# Editing a nanobody against a lactococcin 972 family bacteriocin

The starting design was a nanobody (VHH) that sat against its target, a lactococcin 972 family bacteriocin from Cellulomonas, using all three CDRs and part of its framework. The structures here are models, so every effect on binding is a prediction, not a measurement.

Target sequence: MHSRRTITTLTLSAALALGGLTAATPAQAYDYLHDGVRIRSEPYTYAGVVGAGYPGQGAERLGLRQGSTYSYSNQWGTGTSSLWARNRNLVTGAVGWSGSFLIS

Starting nanobody: QVKLEESGGGLVQAGRSLRLSCAASEHFSSFSRIGWFRQAPGKERESVAVIKVSDGETSYADSVKGRFTISRDNAKKTLYLQMNSLKPEDTAVYYCAALTPGIGGQTSWGQGTQVTVSS

Predicted complex (target, then binder):
């Protein structure tokens, strides 16, 4: 299992809290805009949930893809979109698809 | 520290137009989102128009769709809100806001500019 290596390697998700491990973040780190942003196996609202994201955990953006239409509502707006972001949760390691408008 | 300064507000008759400007202290590539919010007396602040910087997609409040247009000039570090067909309901303090990217990113706010629409 990779838990020890993951802890050492992923400390950047809480870099301020961990006291300054080398700040070699992904080229552009993002974050989840609300509690419980679903991370799905496919860019579809009916796809299985493989994880969740919470503000402060960090999201590495891995790609964009059109998928099914989802609704979003957060402090930065309300509406619908079909644009999805493949992302990695920097705390849990979960990889999957979330609505792009749900990630900063 | 990110600084945002709004201008262009004022008193205007219903049916007329105004254009708001927001000068930013940093290039817009430093933000994940930039946009306009407003707060009318006795109401909570609401988003009006927002740009997602990474892909340029925009979002508008339903109450302003078709009347307001958000735009930006990256070279001038200036964000705009074109407000057409103004209504008394648009009376509010308008704020420019920018979201810093990254884990635990923070929102920076301008001081606000008053827009008053008389009937």
């Amino acid at each position: 299992m990779h838990s020890r290596r993951t802890i050492t390697t992923l400390t950047l998700s809480a870099a301020l809290a961990l006291g300054g491990l080398t700040a070699a973040t992904p080229a552009q780190a993002y974050d989840y805009l609300h509690d419980g942003v679903r991370i799905r196996s496919e860019p579809y609202t009916y796809a299985g949930v493989v994880g969740a994201g919470y503000p402060g955990q960090g999201a590495e953006r891995l790609g964009l893809r059109q998928g099914s239409t989802y609704s979003y509502s957060n402090q930065w707006g309300t509406g619908t979109s079909s644009l999805w972001a493949r992302n990695r949760n920097l705390v849990t390691g979960a990889v999957g698809w979330s609505g792009s408008f749900l990630i900063s | 520290q990110v600084k945002l300064e709004e201008s262009g507000g004022g008193l205007v008759q219903a049916g007329r137009s105004l254009r708001l400007s927001c000068a930013a202290s940093e290039h817009f590539s430093s933000f994940s989102r930039i946009g306009w919010f407003r707060q009318a007396p006795g109401k909570e602040r609401e988003s009006v128009a927002v740009i997602k910087v990474s892909d340029g997609e925009t979002s508008y409040a339903d109450s302003v769709k078709g009347r307001f247009t958000i735009s930006r000039d990256n070279a001038k570090k200036t964000l705009y809100l074109q407000m057409n067909s103004l209504k008394p309901e648009d009376t509010a303090v308008y704020y420019c806001a920018a979201l810093t990217p990254g884990i635990g990113g923070q929102t920076s706010w301008g001081q606000g500019t008053q827009v008053t629409v008389s009937s």

Residues are numbered sequentially along each chain, not by an antibody scheme.

The target's Trp76 lay among nanobody residues Arg33, Phe37, Val50, Ala97, Leu99 and Thr107, with Arg33 also hydrogen-bonding to the target backbone at Phe101 and Ile103. In CDR2, Glu57 rested against target Phe101, Ser59 hydrogen-bonded to target Tyr72, and Lys52 sat near the like charge of target Arg61. In CDR3, Gly102 and Gly104 made backbone hydrogen bonds to target Ala29 and Asp31, respectively.

Each mutant was made from the best design so far, called the parent, and compared with it. All edits were to the nanobody.

## Val50Tyr/Leu99Phe

Val50Tyr/Leu99Phe was computed to be unfavorable. Both original side chains had touched target Trp76, and Leu99 also reached target Ser104. With two aromatic rings in their place, the complex could not be modeled reliably. Crowding is plausible, though neither edit can be blamed individually.

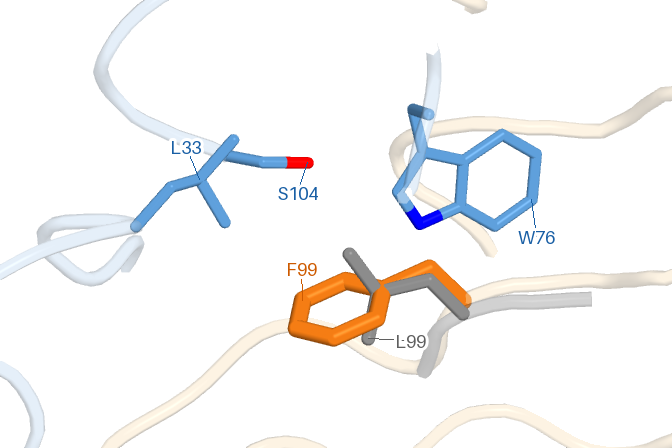
Leu99Phe beside target Leu33, Trp76 and Ser104, with the old side chain gray, the new one orange and target residues blue. These views use one predicted model apiece and draw its polar contacts as dashes; the text follows the consensus of the predictions, so the two can differ.

## Leu99Ala

Leu99Ala came out neutral in the prediction, and the parent stayed. Alanine still touched target Trp76 but no longer reached Ser104. New hydrogen bonds from the nanobody's Ser47, Lys52 and Asp55 may have offset the smaller side chain.

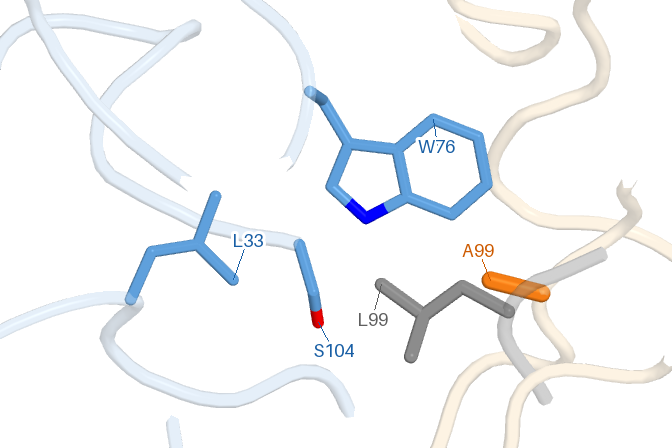
Leu99Ala with target Leu33, Trp76 and Ser104.

## Ser59Ala

Ser59Ala made no real computed difference and was not kept. Removing the hydroxyl traded a hydrogen bond to target Tyr72 for nonpolar contact with target Phe101, suggesting that the bond was dispensable.

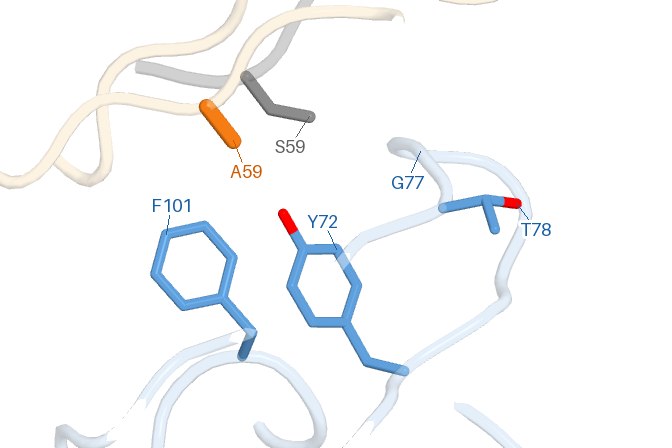
Ser59Ala near target Tyr72 and Phe101.

## Ser54Glu/Ile103Arg

The computed effect of Ser54Glu/Ile103Arg was negligible. Where serine had only grazed the target, Glu54 formed a salt bridge with its Arg61. Arg103 kept isoleucine's contacts with target Gly56 and Gly58 and added a hydrogen bond to the backbone of Gln57. The cost of stripping water from charged groups may have canceled these gains, and the pair was dropped.

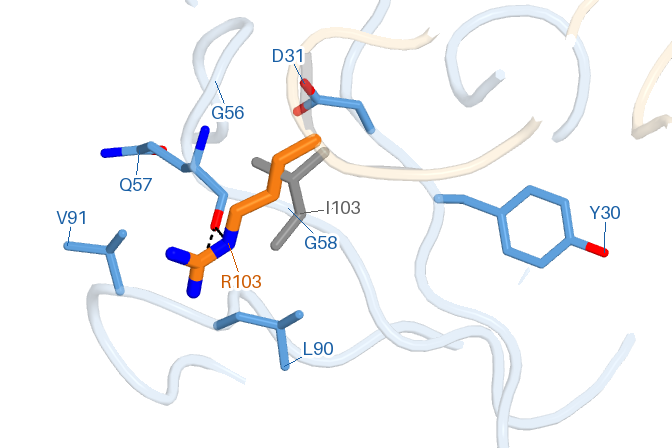
Ile103Arg against target Gly56, Gln57 and Gly58.

## Ala97Val

Ala97Val was computed to be neutral. Valine met target Trp76 as alanine had, so the extra methyl groups seemed to fit without adding anything useful. The parent was unchanged.

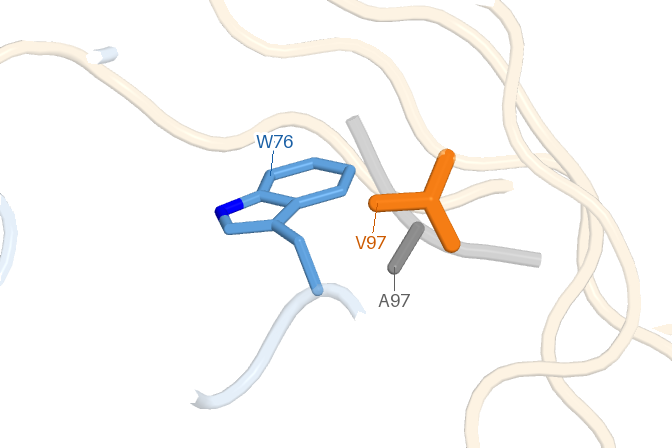
Ala97Val next to target Trp76.

## Thr107Val

With Thr107Val, predicted binding stayed about level, and the parent stood. Valine has nearly threonine's shape and kept the contact with target Trp76, so the hydroxyl appeared unnecessary here.

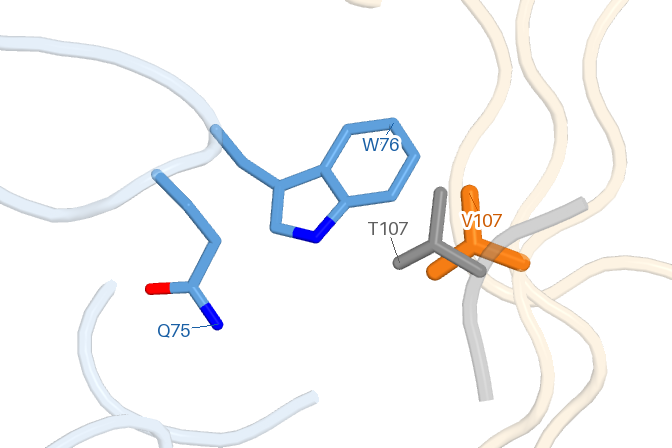
Thr107Val with target Gln75 and Trp76.

## Gly102Phe

Gly102Phe was computed to be unfavorable. The glycine had made a main-chain hydrogen bond with target Ala29, and the mutant found no convincing placement. This stretch of CDR3 may need glycine's backbone freedom or simply lack room for a ring.

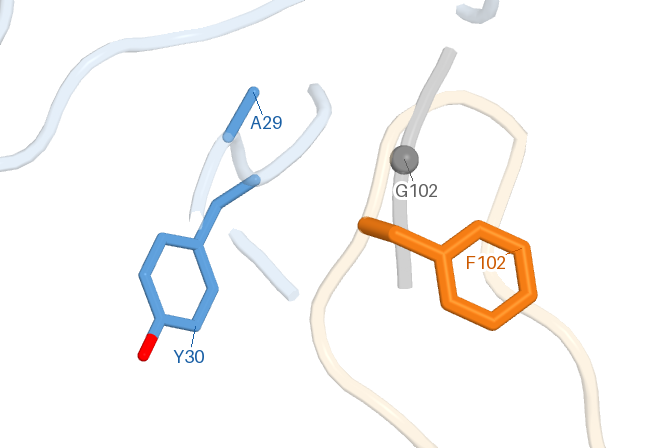
Gly102Phe near target Ala29 and Tyr30.

## Gly105Arg

For Gly105Arg, the computed effect was unfavorable. Gly105 had brushed target Asp31, a possible partner for arginine, but the mutant's binding mode was too uncertain to show any pairing. Replacing glycine may have disturbed the loop.

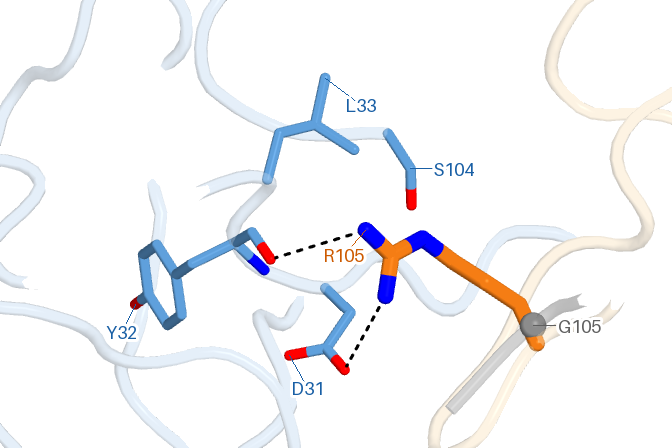
Gly105Arg with target Asp31, Tyr32, Leu33 and Ser104.

## Asp55Glu

Asp55Glu was computed to be favorable and became the parent. Aspartate had scarcely reached target Leu83 and Ser100. One methylene longer, glutamate formed a salt bridge with target Arg61, hydrogen-bonded to Ser100 and lay against Leu64 and Leu83. Since the charge was unchanged, reach was the likely advantage. The nanobody's Lys52 also gained contacts with target Ser100 and Phe101, while its Ser59 lost the bond to Tyr72.

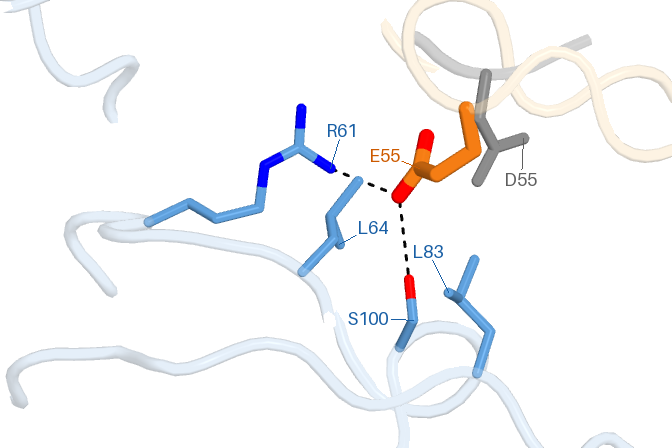
Asp55Glu among target Arg61, Leu64, Leu83 and Ser100.

## Ser32Ala/Ser59Pro

Together, Ser32Ala/Ser59Pro were computed to be favorable, and both were carried forward. Ser32 had touched target Tyr30, whereas alanine only skimmed target Ser104. Proline kept the contact with target Phe101 that Ser59 had by then acquired. Its nonpolar ring suits an aromatic neighbor and may have stiffened the backbone, but the contacts did not reveal which edit helped.

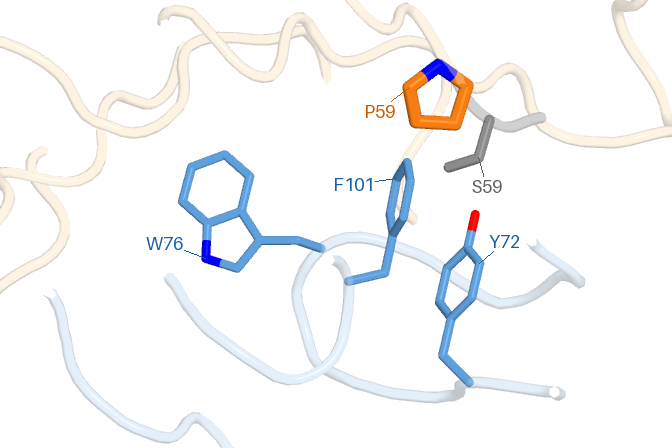
Ser59Pro with target Tyr72, Trp76 and Phe101.

## Ala98Thr

Ala98Thr was unfavorable in the computation. Both residues made only marginal contact with target Trp76, but the nanobody's Thr107 lost touch with that ring, and its Lys52 swapped a bond to the target's Ser104 backbone for one to Ser100. The branched side chain may have shifted the base of CDR3.

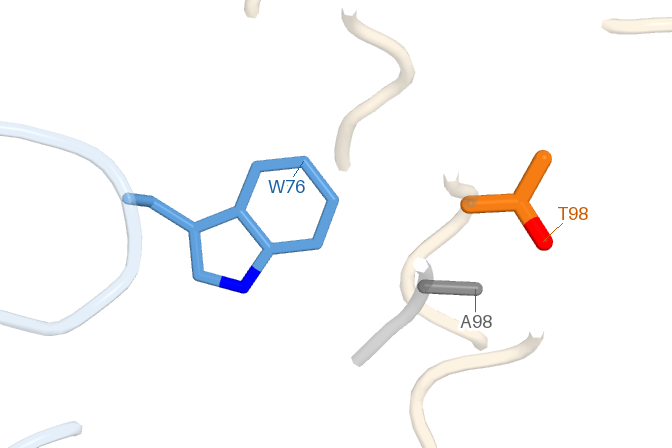
Ala98Thr near target Trp76.

## Leu99Lys/Thr107Asp

Leu99Lys/Thr107Asp was computed to be strongly unfavorable. Lysine retained leucine's contacts with target Trp76 and Ser104 and added Leu33, while aspartate largely lost threonine's contact with Trp76. Charges probably suited this nonpolar patch poorly, although their separate effects were unresolved.

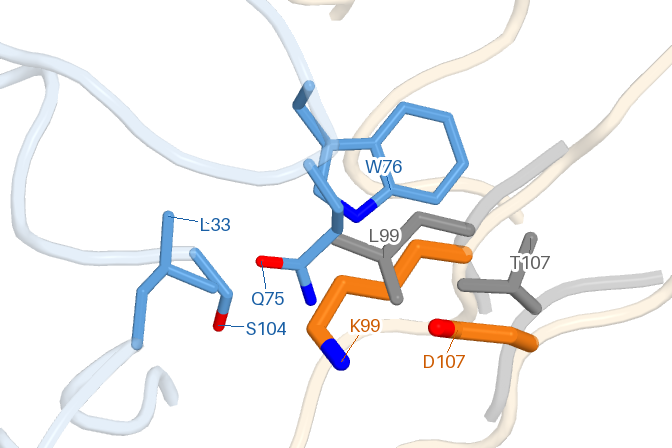
Leu99Lys/Thr107Asp with target Leu33, Gln75, Trp76 and Ser104.

## Val50Leu/Thr107Trp

The computed result for Val50Leu/Thr107Trp was also strongly unfavorable. Two compact neighbors of target Trp76 were enlarged, and no dependable model of the complex emerged. Either or both may have taken space the indole needed.

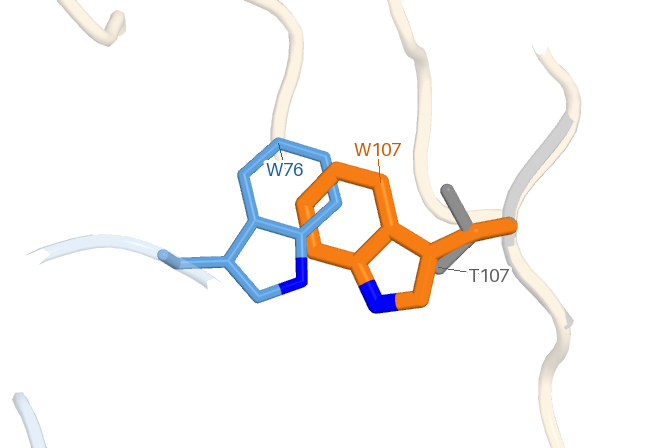
Thr107Trp, laid onto the parent's pose, beside target Trp76.

## Ala32Thr

Ala32Thr left predicted binding essentially unchanged and was not adopted. Threonine touched target Tyr30 and Ser104 more fully than alanine did, so additional contact at this position apparently counted for little.

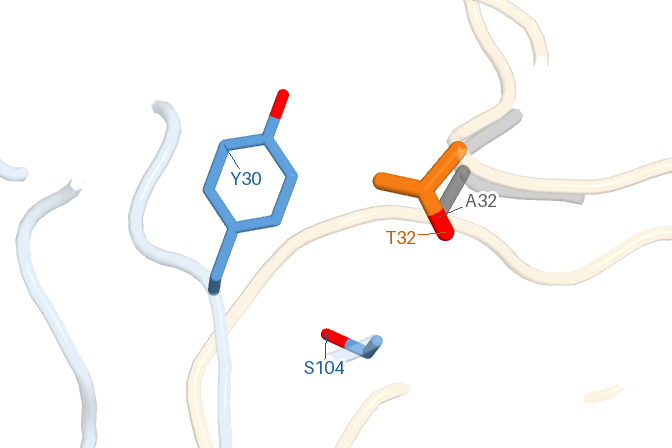
Ala32Thr with target Tyr30 and Ser104.

## Gly105Ala/Thr107Met

Gly105Ala/Thr107Met was computed to be markedly unfavorable. Position 105 had no persistent target contact before or after, and methionine still touched target Trp76. The contacts did not explain the loss; altered CDR3 geometry or methionine's greater length could have contributed.

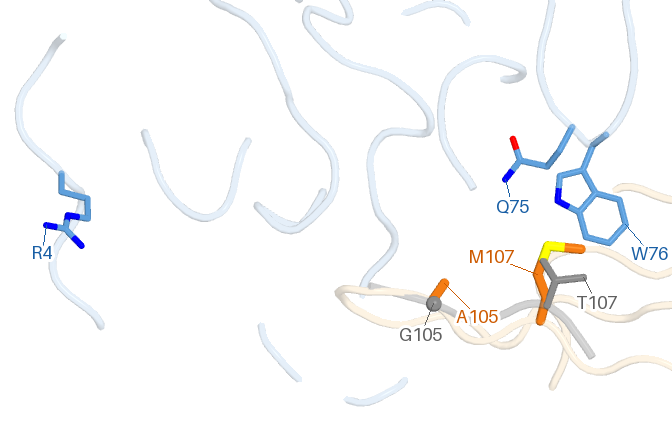
Gly105Ala/Thr107Met with target Arg4, Gln75 and Trp76.

## Gly35Val

A large unfavorable effect was computed for Gly35Val. Glycine had sat just within reach of target Trp76, and with valine the nanobody could not be placed with any certainty. The absence of a side chain probably left room for the tryptophan.

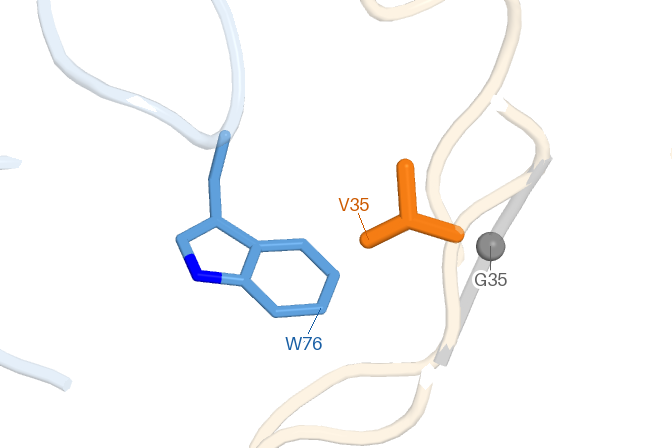
Gly35Val, laid onto the parent's pose, beside target Trp76.

## Gly105Arg

Made on the current parent, Gly105Arg was again computed to be unfavorable. Neither glycine nor arginine held a consistent target contact, which points tentatively to an effect on the loop itself.

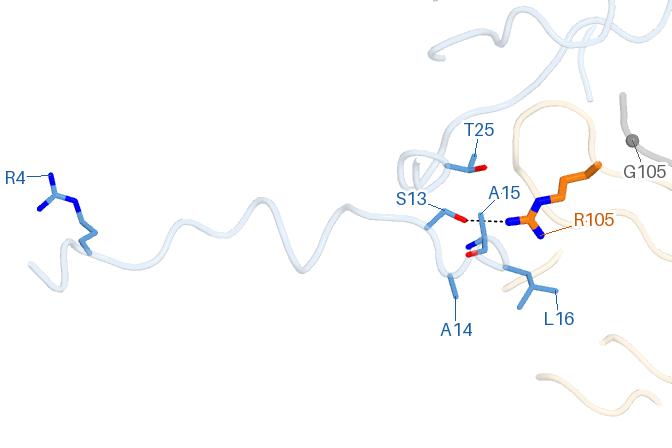
Gly105Arg with target Arg4, Ser13, Ala14, Ala15, Leu16 and Thr25.

## Ser54Arg/Ala98Gly

Ser54Arg/Ala98Gly was computed to be highly unfavorable. Ser54 had by now been hydrogen-bonding to target Arg61; arginine lay against target Tyr30 instead, and neighboring Glu55 lost its contacts with target Leu83 and Ser100. Position 98 remained peripheral to target Trp76. A positive charge near Arg61 and a looser CDR3 base are both possible causes.

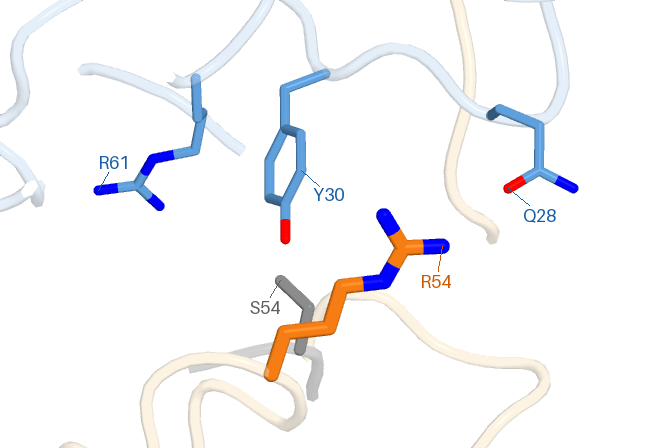
Ser54Arg near target Gln28, Tyr30 and Arg61.

## Lys52Leu

Lys52Leu was computed to be favorable and was kept. Leucine preserved the contact with target Phe101 while giving up lysine's hydrogen bond to the target's Ser104 backbone. Nanobody Ser54 lost its bond to Arg61, while Ser47 and Pro101 gained contact with target Trp76 and Tyr30, respectively. A nonpolar side chain probably suited Phe101 better, and removing a positive charge near Arg61 may also have helped.

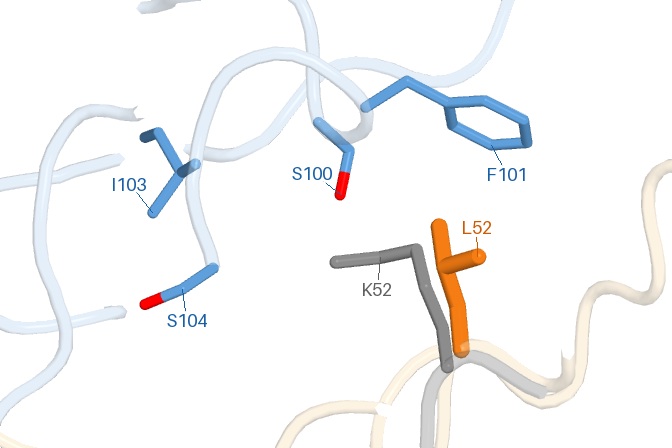
Lys52Leu with target Ser100, Phe101, Ile103 and Ser104.

## The final design and what the target wants

The best design carried Ser32Ala/Lys52Leu/Asp55Glu/Ser59Pro. It was computed to be far more favorable than the start, with a confidently modeled interface.

Final nanobody: QVKLEESGGGLVQAGRSLRLSCAASEHFSSFARIGWFRQAPGKERESVAVILVSEGETPYADSVKGRFTISRDNAKKTLYLQMNSLKPEDTAVYYCAALTPGIGGQTSWGQGTQVTVSS

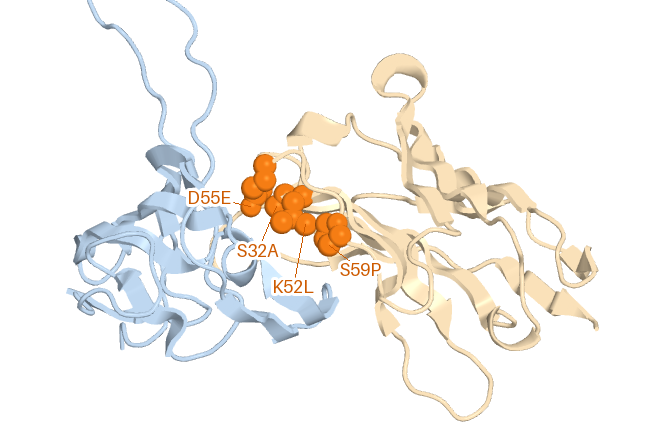
The final complex, with the target pale blue, the nanobody pale orange and side chains that differ from the start as orange spheres.

The predictions favor a close-fitting, largely nonpolar cradle for target Trp76, formed by the nanobody's Arg33, Phe37, Ser47, Val50, Leu99 and Thr107, with Gly35 leaving room. Alanine at 99 and valine at 97 or 107 were tolerated. Mutants that enlarged 35, 50 or 107, or put charges at 99 and 107, fared worse, though most were paired edits.

In CDR2, they favor nonpolar side chains facing target Phe101, as with Leu52 and Pro59, and an acid at 55 long enough to reach target Arg61 and Ser100 while lying against Leu64 and Leu83. Positive charge at 52 or 54 looks best avoided.

They also favor preserving the hydrogen bonds made by the nanobody's Arg33 and by its backbone at Gly102 and Gly104, along with Ala98 and the glycines at 102 and 105. Extra contacts alone were a poor guide: the clearest single-edit gains came from matching a side chain's length and polarity to its surroundings.